Substitutions in a minibinder against a bacterial tyrosine-type recombinase/integrase

The target was a bacterial tyrosine-type recombinase/integrase, possibly a single domain of the full protein.

Target sequence: MFANGKNTPVYPHKIFTRQQINKLWQCQTTDTDLALILLYSGMRVGELLQLRRSNINLKQKYFDITTSKTKAGIRIIPIHPRILPIVERRLQKKQKYLFVDETGQPLTYAKAATQFAKAMQAIRAKHTTHDCRHTVATLLDAAGANKVARDRLLGHASNNVGDSVYTHKTLIHLRKVINLLK

Starting binder sequence: SELEEAGRRFARDAVSMASDSFPDEAIRAEFDRRGQEILAAGQAGDEKSLDEKMREMDDLYDEAEEEAERQ

In silico complex, binder last:
Amino acid sequence: MFANGKNTPVYPHKIFTRQQINKLWQCQTTDTDLALILLYSGMRVGELLQLRRSNINLKQKYFDITTSKTKAGIRIIPIHPRILPIVERRLQKKQKYLFVDETGQPLTYAKAATQFAKAMQAIRAKHTTHDCRHTVATLLDAAGANKVARDRLLGHASNNVGDSVYTHKTLIHLRKVINLLK
Amino acid sequence: SELEEAGRRFARDAVSMASDSFPDEAIRAEFDRRGQEILAAGQAGDEKSLDEKMREMDDLYDEAEEEAERQ
Repeated sequence: MFANGKNTPVYPHKIFTRQQINKLWQCQTTDTDLALILLYSGMRVGELLQLRRSNINLKQKYFDITTSKTKAGIRIIPIHPRILPIVERRLQKKQKYLFVDETGQPLTYAKAATQFAKAMQAIRAKHTTHDCRHTVATLLDAAGANKVARDRLLGHASNNVGDSVYTHKTLIHLRKVINLLK
Repeated sequence: SELEEAGRRFARDAVSMASDSFPDEAIRAEFDRRGQEILAAGQAGDEKSLDEKMREMDDLYDEAEEEAERQ
């Protein structure tokens, strides 16, 4: 929560409860895929909608976020084991993007918003897509995640710009952090 | 219509979220203005405009949040 009298945001602490996340898993439809991926990756909805098949490494199990406005937003996110089947299922179709409409074109913001709203209606919750990312940040903090690795996962700006190179050690550390999400 | 309903829901949620997130009145006013543009696009059934303005609102939120973190 940031409230200091300048442009500091006051985060709404409206995060998903464990019960709400469990209901998403119980109600699984094509409409819940978007929410579940956001809740187990922490990526921004815009990043998810631009995610191409070529950005997904199923052998090493990570997302390669290449379409961000900042250098900190260009990053690797390991694919959490719980959402891996969702990702695999969606990529069995011949489509260039992880999320597409019925014509095979990339899913628009309007259609993504509709899918998310249907998922929220199904579990009787009131959340925005930004709440998914805030939930990930909160859960990782509560689990004692390494702060540098957490910030890299979320695409937050950092003072260690010189250490932006992604190595096998970096992937291992990020995977330990992502696996703290249950 | 589905577009009209989607626009109404998105604008309401975004404006509410901005009000809770940002104390700066100029930033809140900008979210209100963009919310009205989203409502209008949805009412017109203009999916291209609606999608563009939703994306711009989401970008505005990210920019405002990032700017506040730098301060």

All structures and outcomes described here were computed, and no affinity was measured.

With Y61F+D62N, the predicted affinity went up relative to the starting design. Both positions lay on the binder's third helix. F61 rested against target H130 as the tyrosine had, so that contact did not need the hydroxyl. N62 gave up the aspartate's salt bridge to target R44 but still packed against it. The pose also shifted, and the contacts alone did not explain the gain. Both substitutions were carried forward.

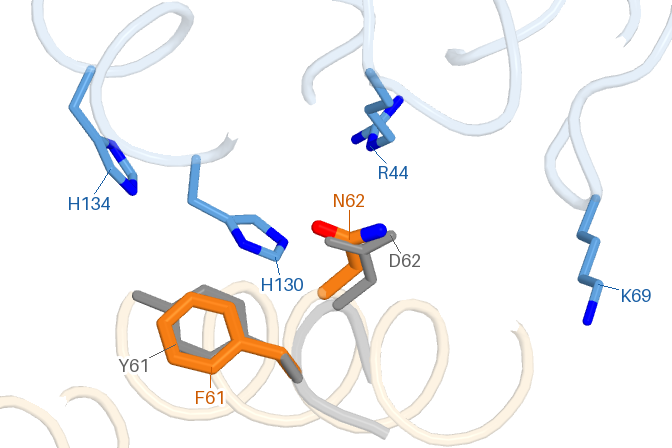
Y61F+D62N near target R44, K69, H130 and H134, with old side chains in gray, new ones in orange and target residues in blue. These views use one predicted model apiece and draw its polar contacts as dashes; some don't hold up in repeat predictions, and the text doesn't count them.

What E2I+D51K did to predicted binding, relative to the best design so far, was reduce it sharply. No reliable bound pose emerged. Binder E2, on the first helix, had only grazed target T114 and K118, whereas D51, on the third, had packed against target T108 and hydrogen-bonded to the backbone of Y109. A long, positive lysine may have been unable to replace that short polar contact, although E2I could have contributed. The pair was discarded.

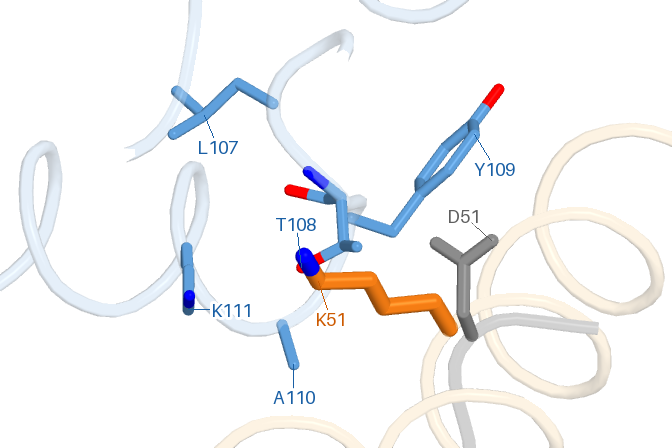
D51K laid onto the earlier design's pose, beside target T108, Y109, A110 and K111.

Swapping in E47D+E65F left the binder a weaker predicted partner for the target. On its third helix, D47 lost the glutamate's faint contact with target T108 and K111, and F65 exchanged a hydrogen bond to target H134 for packing. The pose moved, and binder M17 came away from target H130. New contacts, including salt bridges from binder E2 and E66 to target K118 and R133, apparently did not compensate. Neither change was kept.

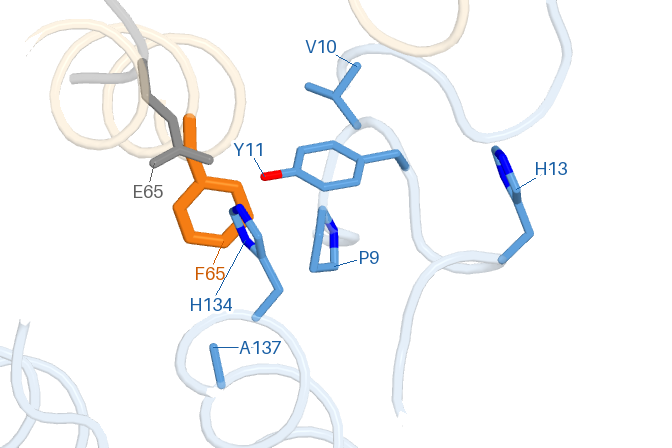
E65F among target P9, V10, Y11, H13 and H134.

For D51N, the modelled result was improved binding. The asparagine preserved the packing on target T108 and the hydrogen bond to the backbone of Y109, and added one to the backbone of A110, where a target helix began. An amide is about the size of a carboxylate but can both donate and accept hydrogen bonds, and it costs less to remove from water. Either property could have suited this stretch of backbone. Made alone, D51N earned the credit and was carried forward.

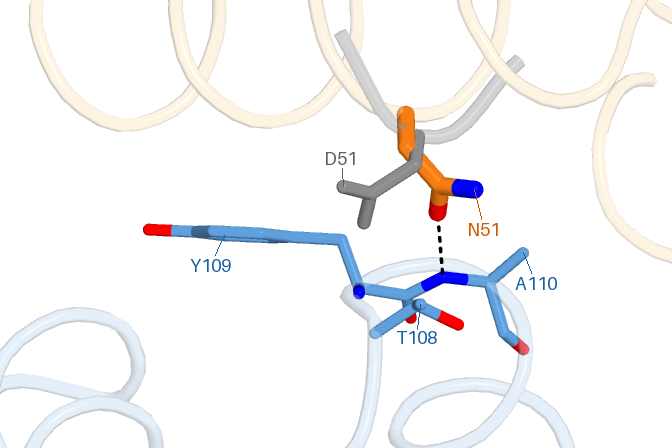
D51N beside target T108, Y109 and A110.

Judged against the best design so far, the L50G+D58S variant had a looser predicted hold on the target. Both changes shortened side chains on the binder's third helix. G50 lost the leucine's light touch on target A110, while S58 still packed on target Y109 and gained a hydrogen bond to H130. Binder E2 and A6 also picked up contacts with target K111 and A110. Glycine tends to destabilize helices, which might have outweighed these additions, but its effect was not isolated. The design was set aside.

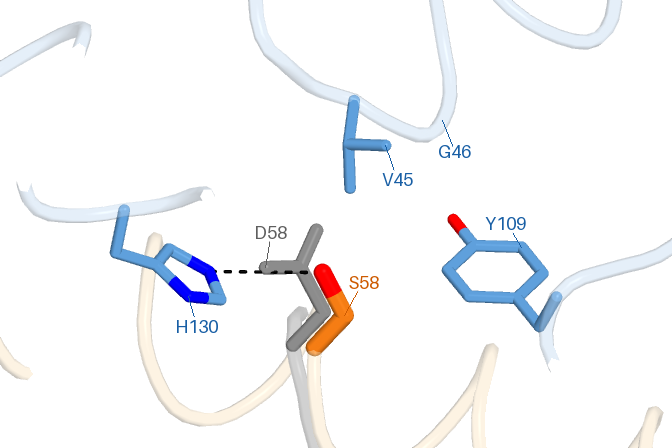
D58S with target V45, G46, Y109 and H130.

D59N+R70Y was predicted to have essentially no effect on binding. Binder position 59 only brushed target K69, whether charged or neutral. Near the binder's C terminus, Y70 just reached target Y11, where the arginine had made no lasting contact. The pose shifted, but both positions remained marginal to the interface, and neither substitution was retained.

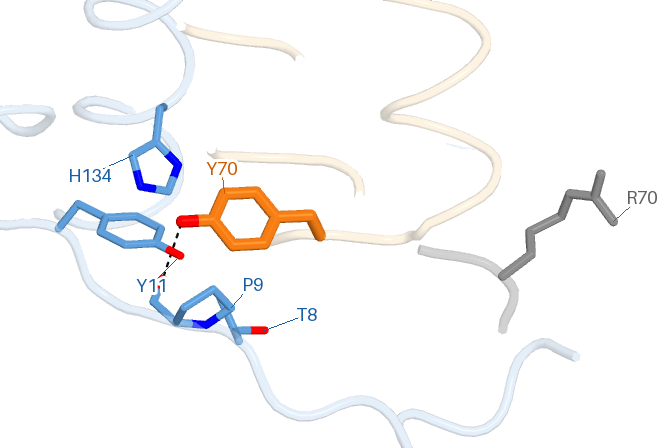
R70Y near target T8, P9, Y11 and H134, with the old binder laid onto the new pose.

With L50V, the predicted affinity stayed level. Valine made the same glancing contact with target A110 as leucine, while a shift in pose brought binder E2 against target T114. Position 50 thus tolerated a smaller hydrophobic side chain, probably because it contributed little to the interface. The leucine stayed.

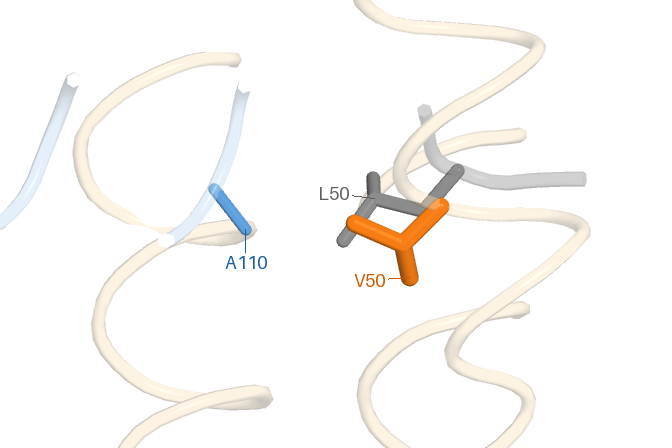
L50V next to target A110.

What D59E+E69R did to computed binding was improve it. Binder E59 remained at the fringe of target K69. The clearer change came near the end of the third helix, where binder E69 had scarcely reached target H156. R69 packed against that histidine and hydrogen-bonded to the backbone of A157. Arginine's reach and its hydrogen-bond donors suit an exposed loop backbone, making it the likelier source of the gain, though it was not tested alone. Binder E66 lost a salt bridge to target R44, yet the pair became part of the best design so far.

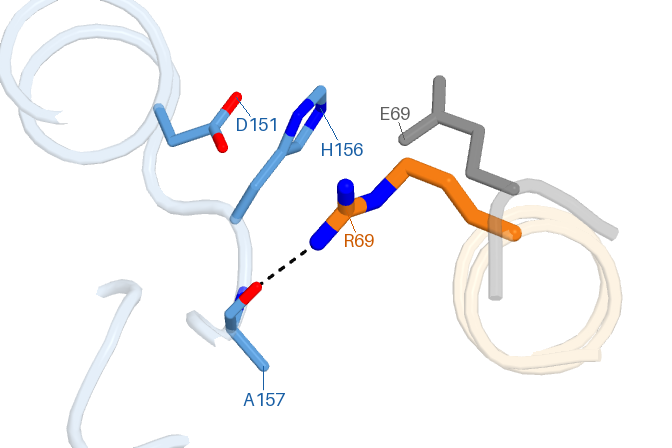
E69R beside target D151, H156 and A157.

Swapping in A14E+D20E+D32V+E52R made the binder a stronger predicted partner for the target. On its first helix, E14 formed a hydrogen bond to target H130, which alanine could not offer. E20 packed against target K14 and formed a salt bridge with it, whereas the shorter aspartate had only skimmed target Y11. Binder V32 and R52, on the second and third helices, made no sustained target contact, like their predecessors. The pose shifted, and binder E65 settled against target H134. The longer reach of the glutamates was a plausible explanation, but the gain belonged to the whole set, which was carried forward.

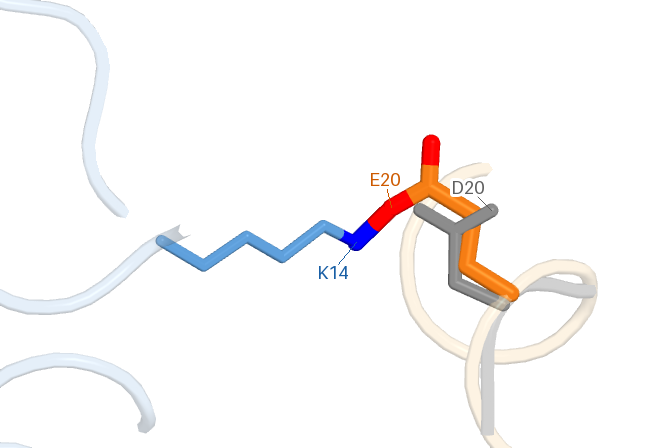
D20E beside target K14.

For R9H+M54R+F61Y+E65L, the modelled result was severely impaired binding, with no dependable pose. Every replaced residue had been in contact: binder R9 with target A117, M54 with Y109 and A110, F61 with H130, and E65 with H134. M54R put a charge where a hydrophobic side chain had lain against an aromatic ring and a methyl group, and E65L removed a hydrogen-bonding group. Either could have been costly, but the simultaneous changes prevented assigning blame. None was kept.

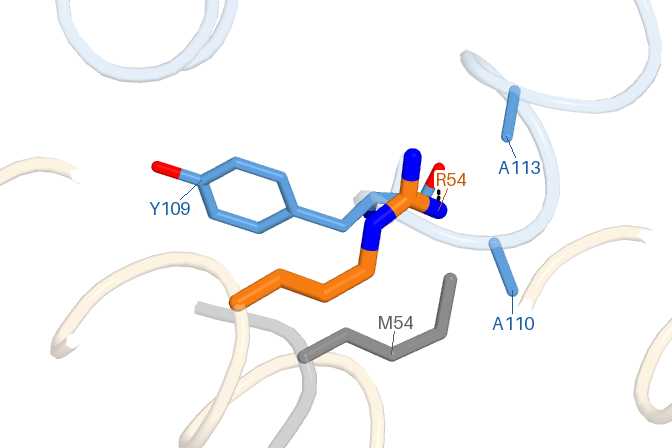
M54R with target Y109, A110 and A113.

Judged against the best design so far, the predicted hold of S21F+L39V was neither firmer nor looser. On the binder's first helix, F21 packed on target V10, Y11 and H134, where serine had had no regular partner, and binder F61 also reached H134. Position 39, on the second helix, stayed out of the interface. The contacts did not explain why the extra packing brought no benefit, and the pair was dropped.

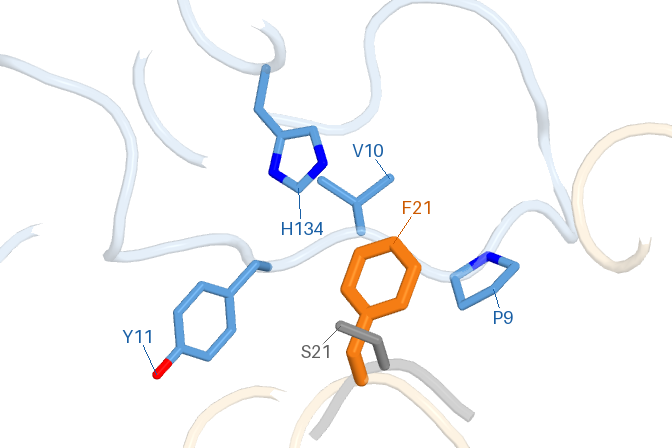
S21F among target P9, V10, Y11 and H134.

D13Q was predicted to be neutral. The longer glutamine, on the binder's first helix, turned a slight contact with target T128 into packing, and binder A6 met target A110. Meanwhile, binder E66 lost its hydrogen bond to the backbone of target A157. Gains and losses may have cancelled, and the aspartate was retained.

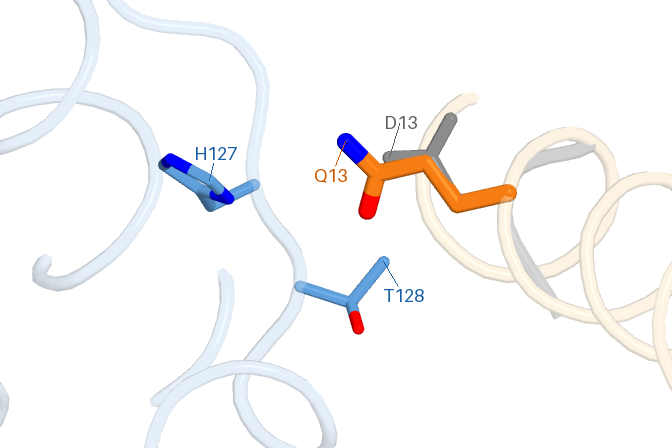
D13Q beside target H127 and T128.

With R9L+D13Q, the predicted affinity again held steady. Binder Q13 packed on target T128 as before, while L9 kept only a trace of the arginine's contact with target A117. Binder R69 also came close to the like-charged target K147. Since D13Q alone had been neutral, the arginine at position 9 appeared dispensable, at least when leucine replaced it. The pair was not adopted.

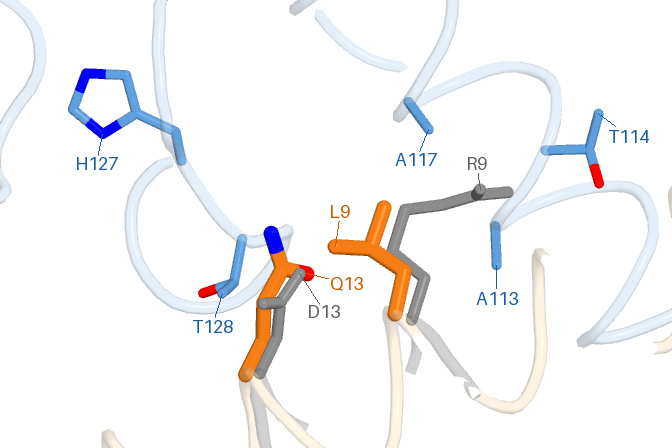
R9L+D13Q with target A113, T114, A117, H127 and T128.

What G7A+A68L did to predicted binding was essentially nothing. Neither binder position, on the first and third helices respectively, engaged the target consistently before or after. Alanine generally favors a helix more than glycine does, but no benefit to binding showed here, and both changes were left out.

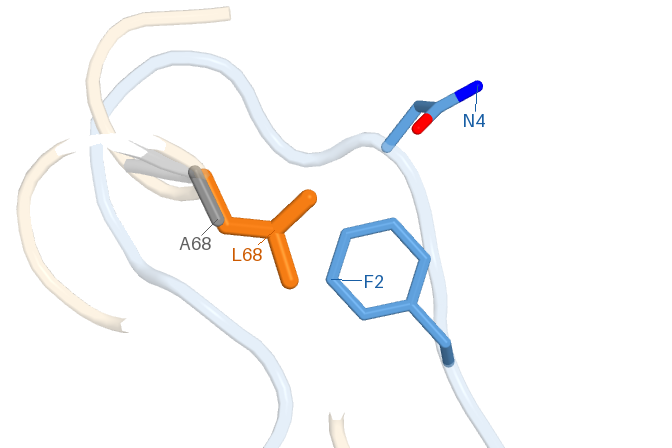
A68L near target F2 and N4.

Swapping in D13Q+L39V left an equally good binder by prediction. Binder Q13 once more packed on target T128, and V39 had no steady partner on the target. The result agreed with the earlier neutral designs containing either substitution, and the best design so far was unchanged.

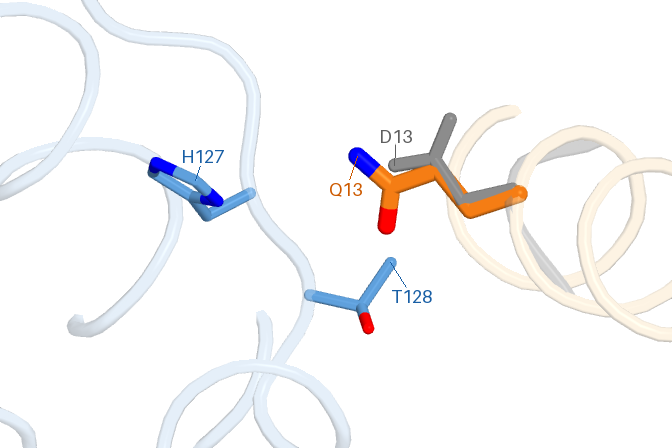
D13Q alongside target H127 and T128.

For E20K+R55K+D58N+R70M, the modelled result was unaltered binding. Reversing the charge at binder position 20 removed the salt bridge to target K14, leaving only a faint contact with V10. Binder K55 and N58 both still packed on target Y109, although N58 lost the aspartate's hydrogen bond to it. K55 avoided the arginine's close approach to the positive target K69, and M70 packed on target A157, which R70 had only grazed. These gains may have offset the losses, or the lost bonds may have mattered little. The set was not kept.

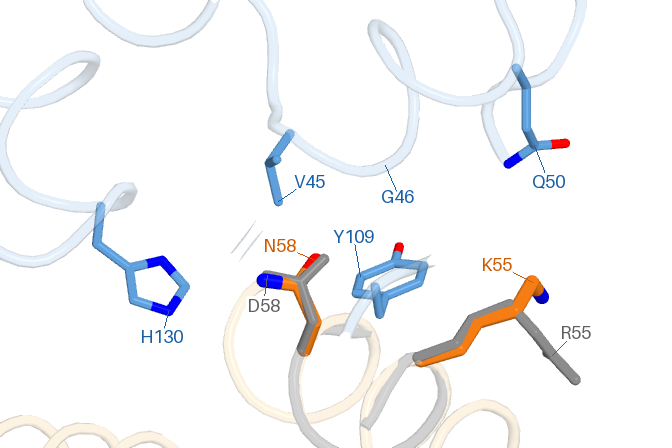
D58N+R55K with target V45, G46, Q50, Y109 and H130.

Judged against the best design so far, the R9F+R55Y variant had a far looser predicted hold. Binder F9 lost contact with target A117, while Y55 still packed on target Y109 and removed the like-charge pairing with K69. These modest changes did not account for so large a drop. Leucine at position 9 and lysine at 55 had appeared in neutral designs, so a bulky, rigid ring may have fitted poorly at one or both sites. The pair was rejected.

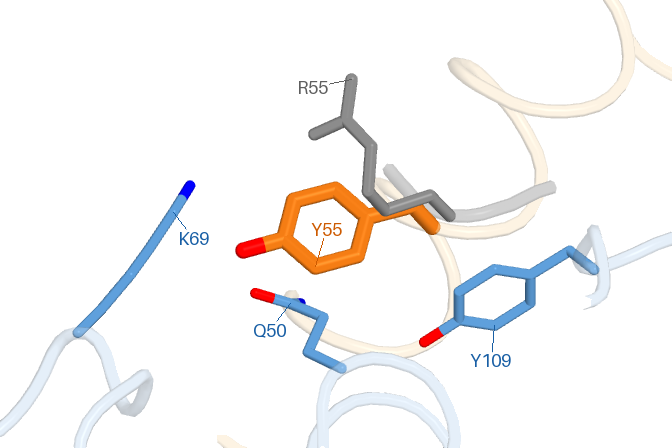
R55Y near target Q50, K69 and Y109.

M17F+F61M was predicted to make no appreciable difference. Binder F17 kept the methionine's contact with target H130, left T128, and reached H13 and H134. Binder M61 packed on H130 as phenylalanine had, while E65 lost its packing on H134. The surface around target H130 seemed to accept either arrangement of these hydrophobic side chains, and the earlier one was retained.

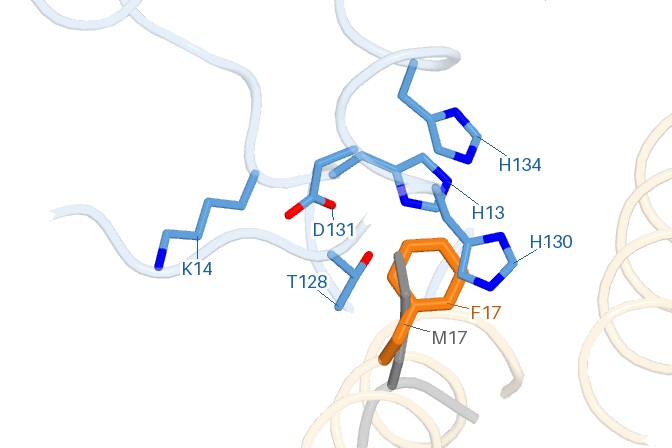
M17F among target H13, K14, T128, H130, D131 and H134.

The best design overall carried A14E+D20E+D32V+D51N+E52R+D59E+Y61F+D62N+E69R. Its predicted binding was far better than that of the starting design, and its interface was modelled with confidence.

Final binder sequence: SELEEAGRRFARDEVSMASESFPDEAIRAEFVRRGQEILAAGQAGDEKSLNRKMREMDELFNEAEEEARRQ

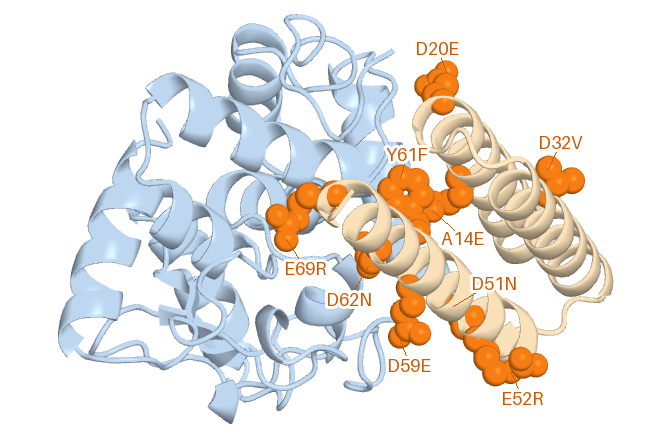
The final complex, with the target in pale blue, the binder in pale orange and side chains that differ from the start as orange spheres.

The predictions favored a binder that used its first and third helices to cover the target around Y109 and H130. The clearest preference was for asparagine over aspartate at binder position 51, bonding to the backbone of target Y109 and A110. Beside it, hydrophobic M54 packed on the same residues, and binder positions 55 and 58 lay against Y109, tolerating lysine and asparagine in a combined design. Target H130 suited hydrophobic side chains at binder positions 17 and 61, with a hydrogen bond from E14. Long polar side chains served the edges: binder E65 at target H134, R69 at the H156 and A157 loop, and E20 at K14, although that salt bridge did not appear essential. Binder N62 packed on target R44 without needing a charge.

The predictions disfavored designs with a positive charge at binder position 51 or 54, glycine at 50 together with serine at 58, aromatic rings at both 9 and 55, or a hydrophobic replacement for E65. Each of these warnings came from combined substitutions, so none convicted a single residue. Extra packing from binder position 13 or 21 brought no predicted gain.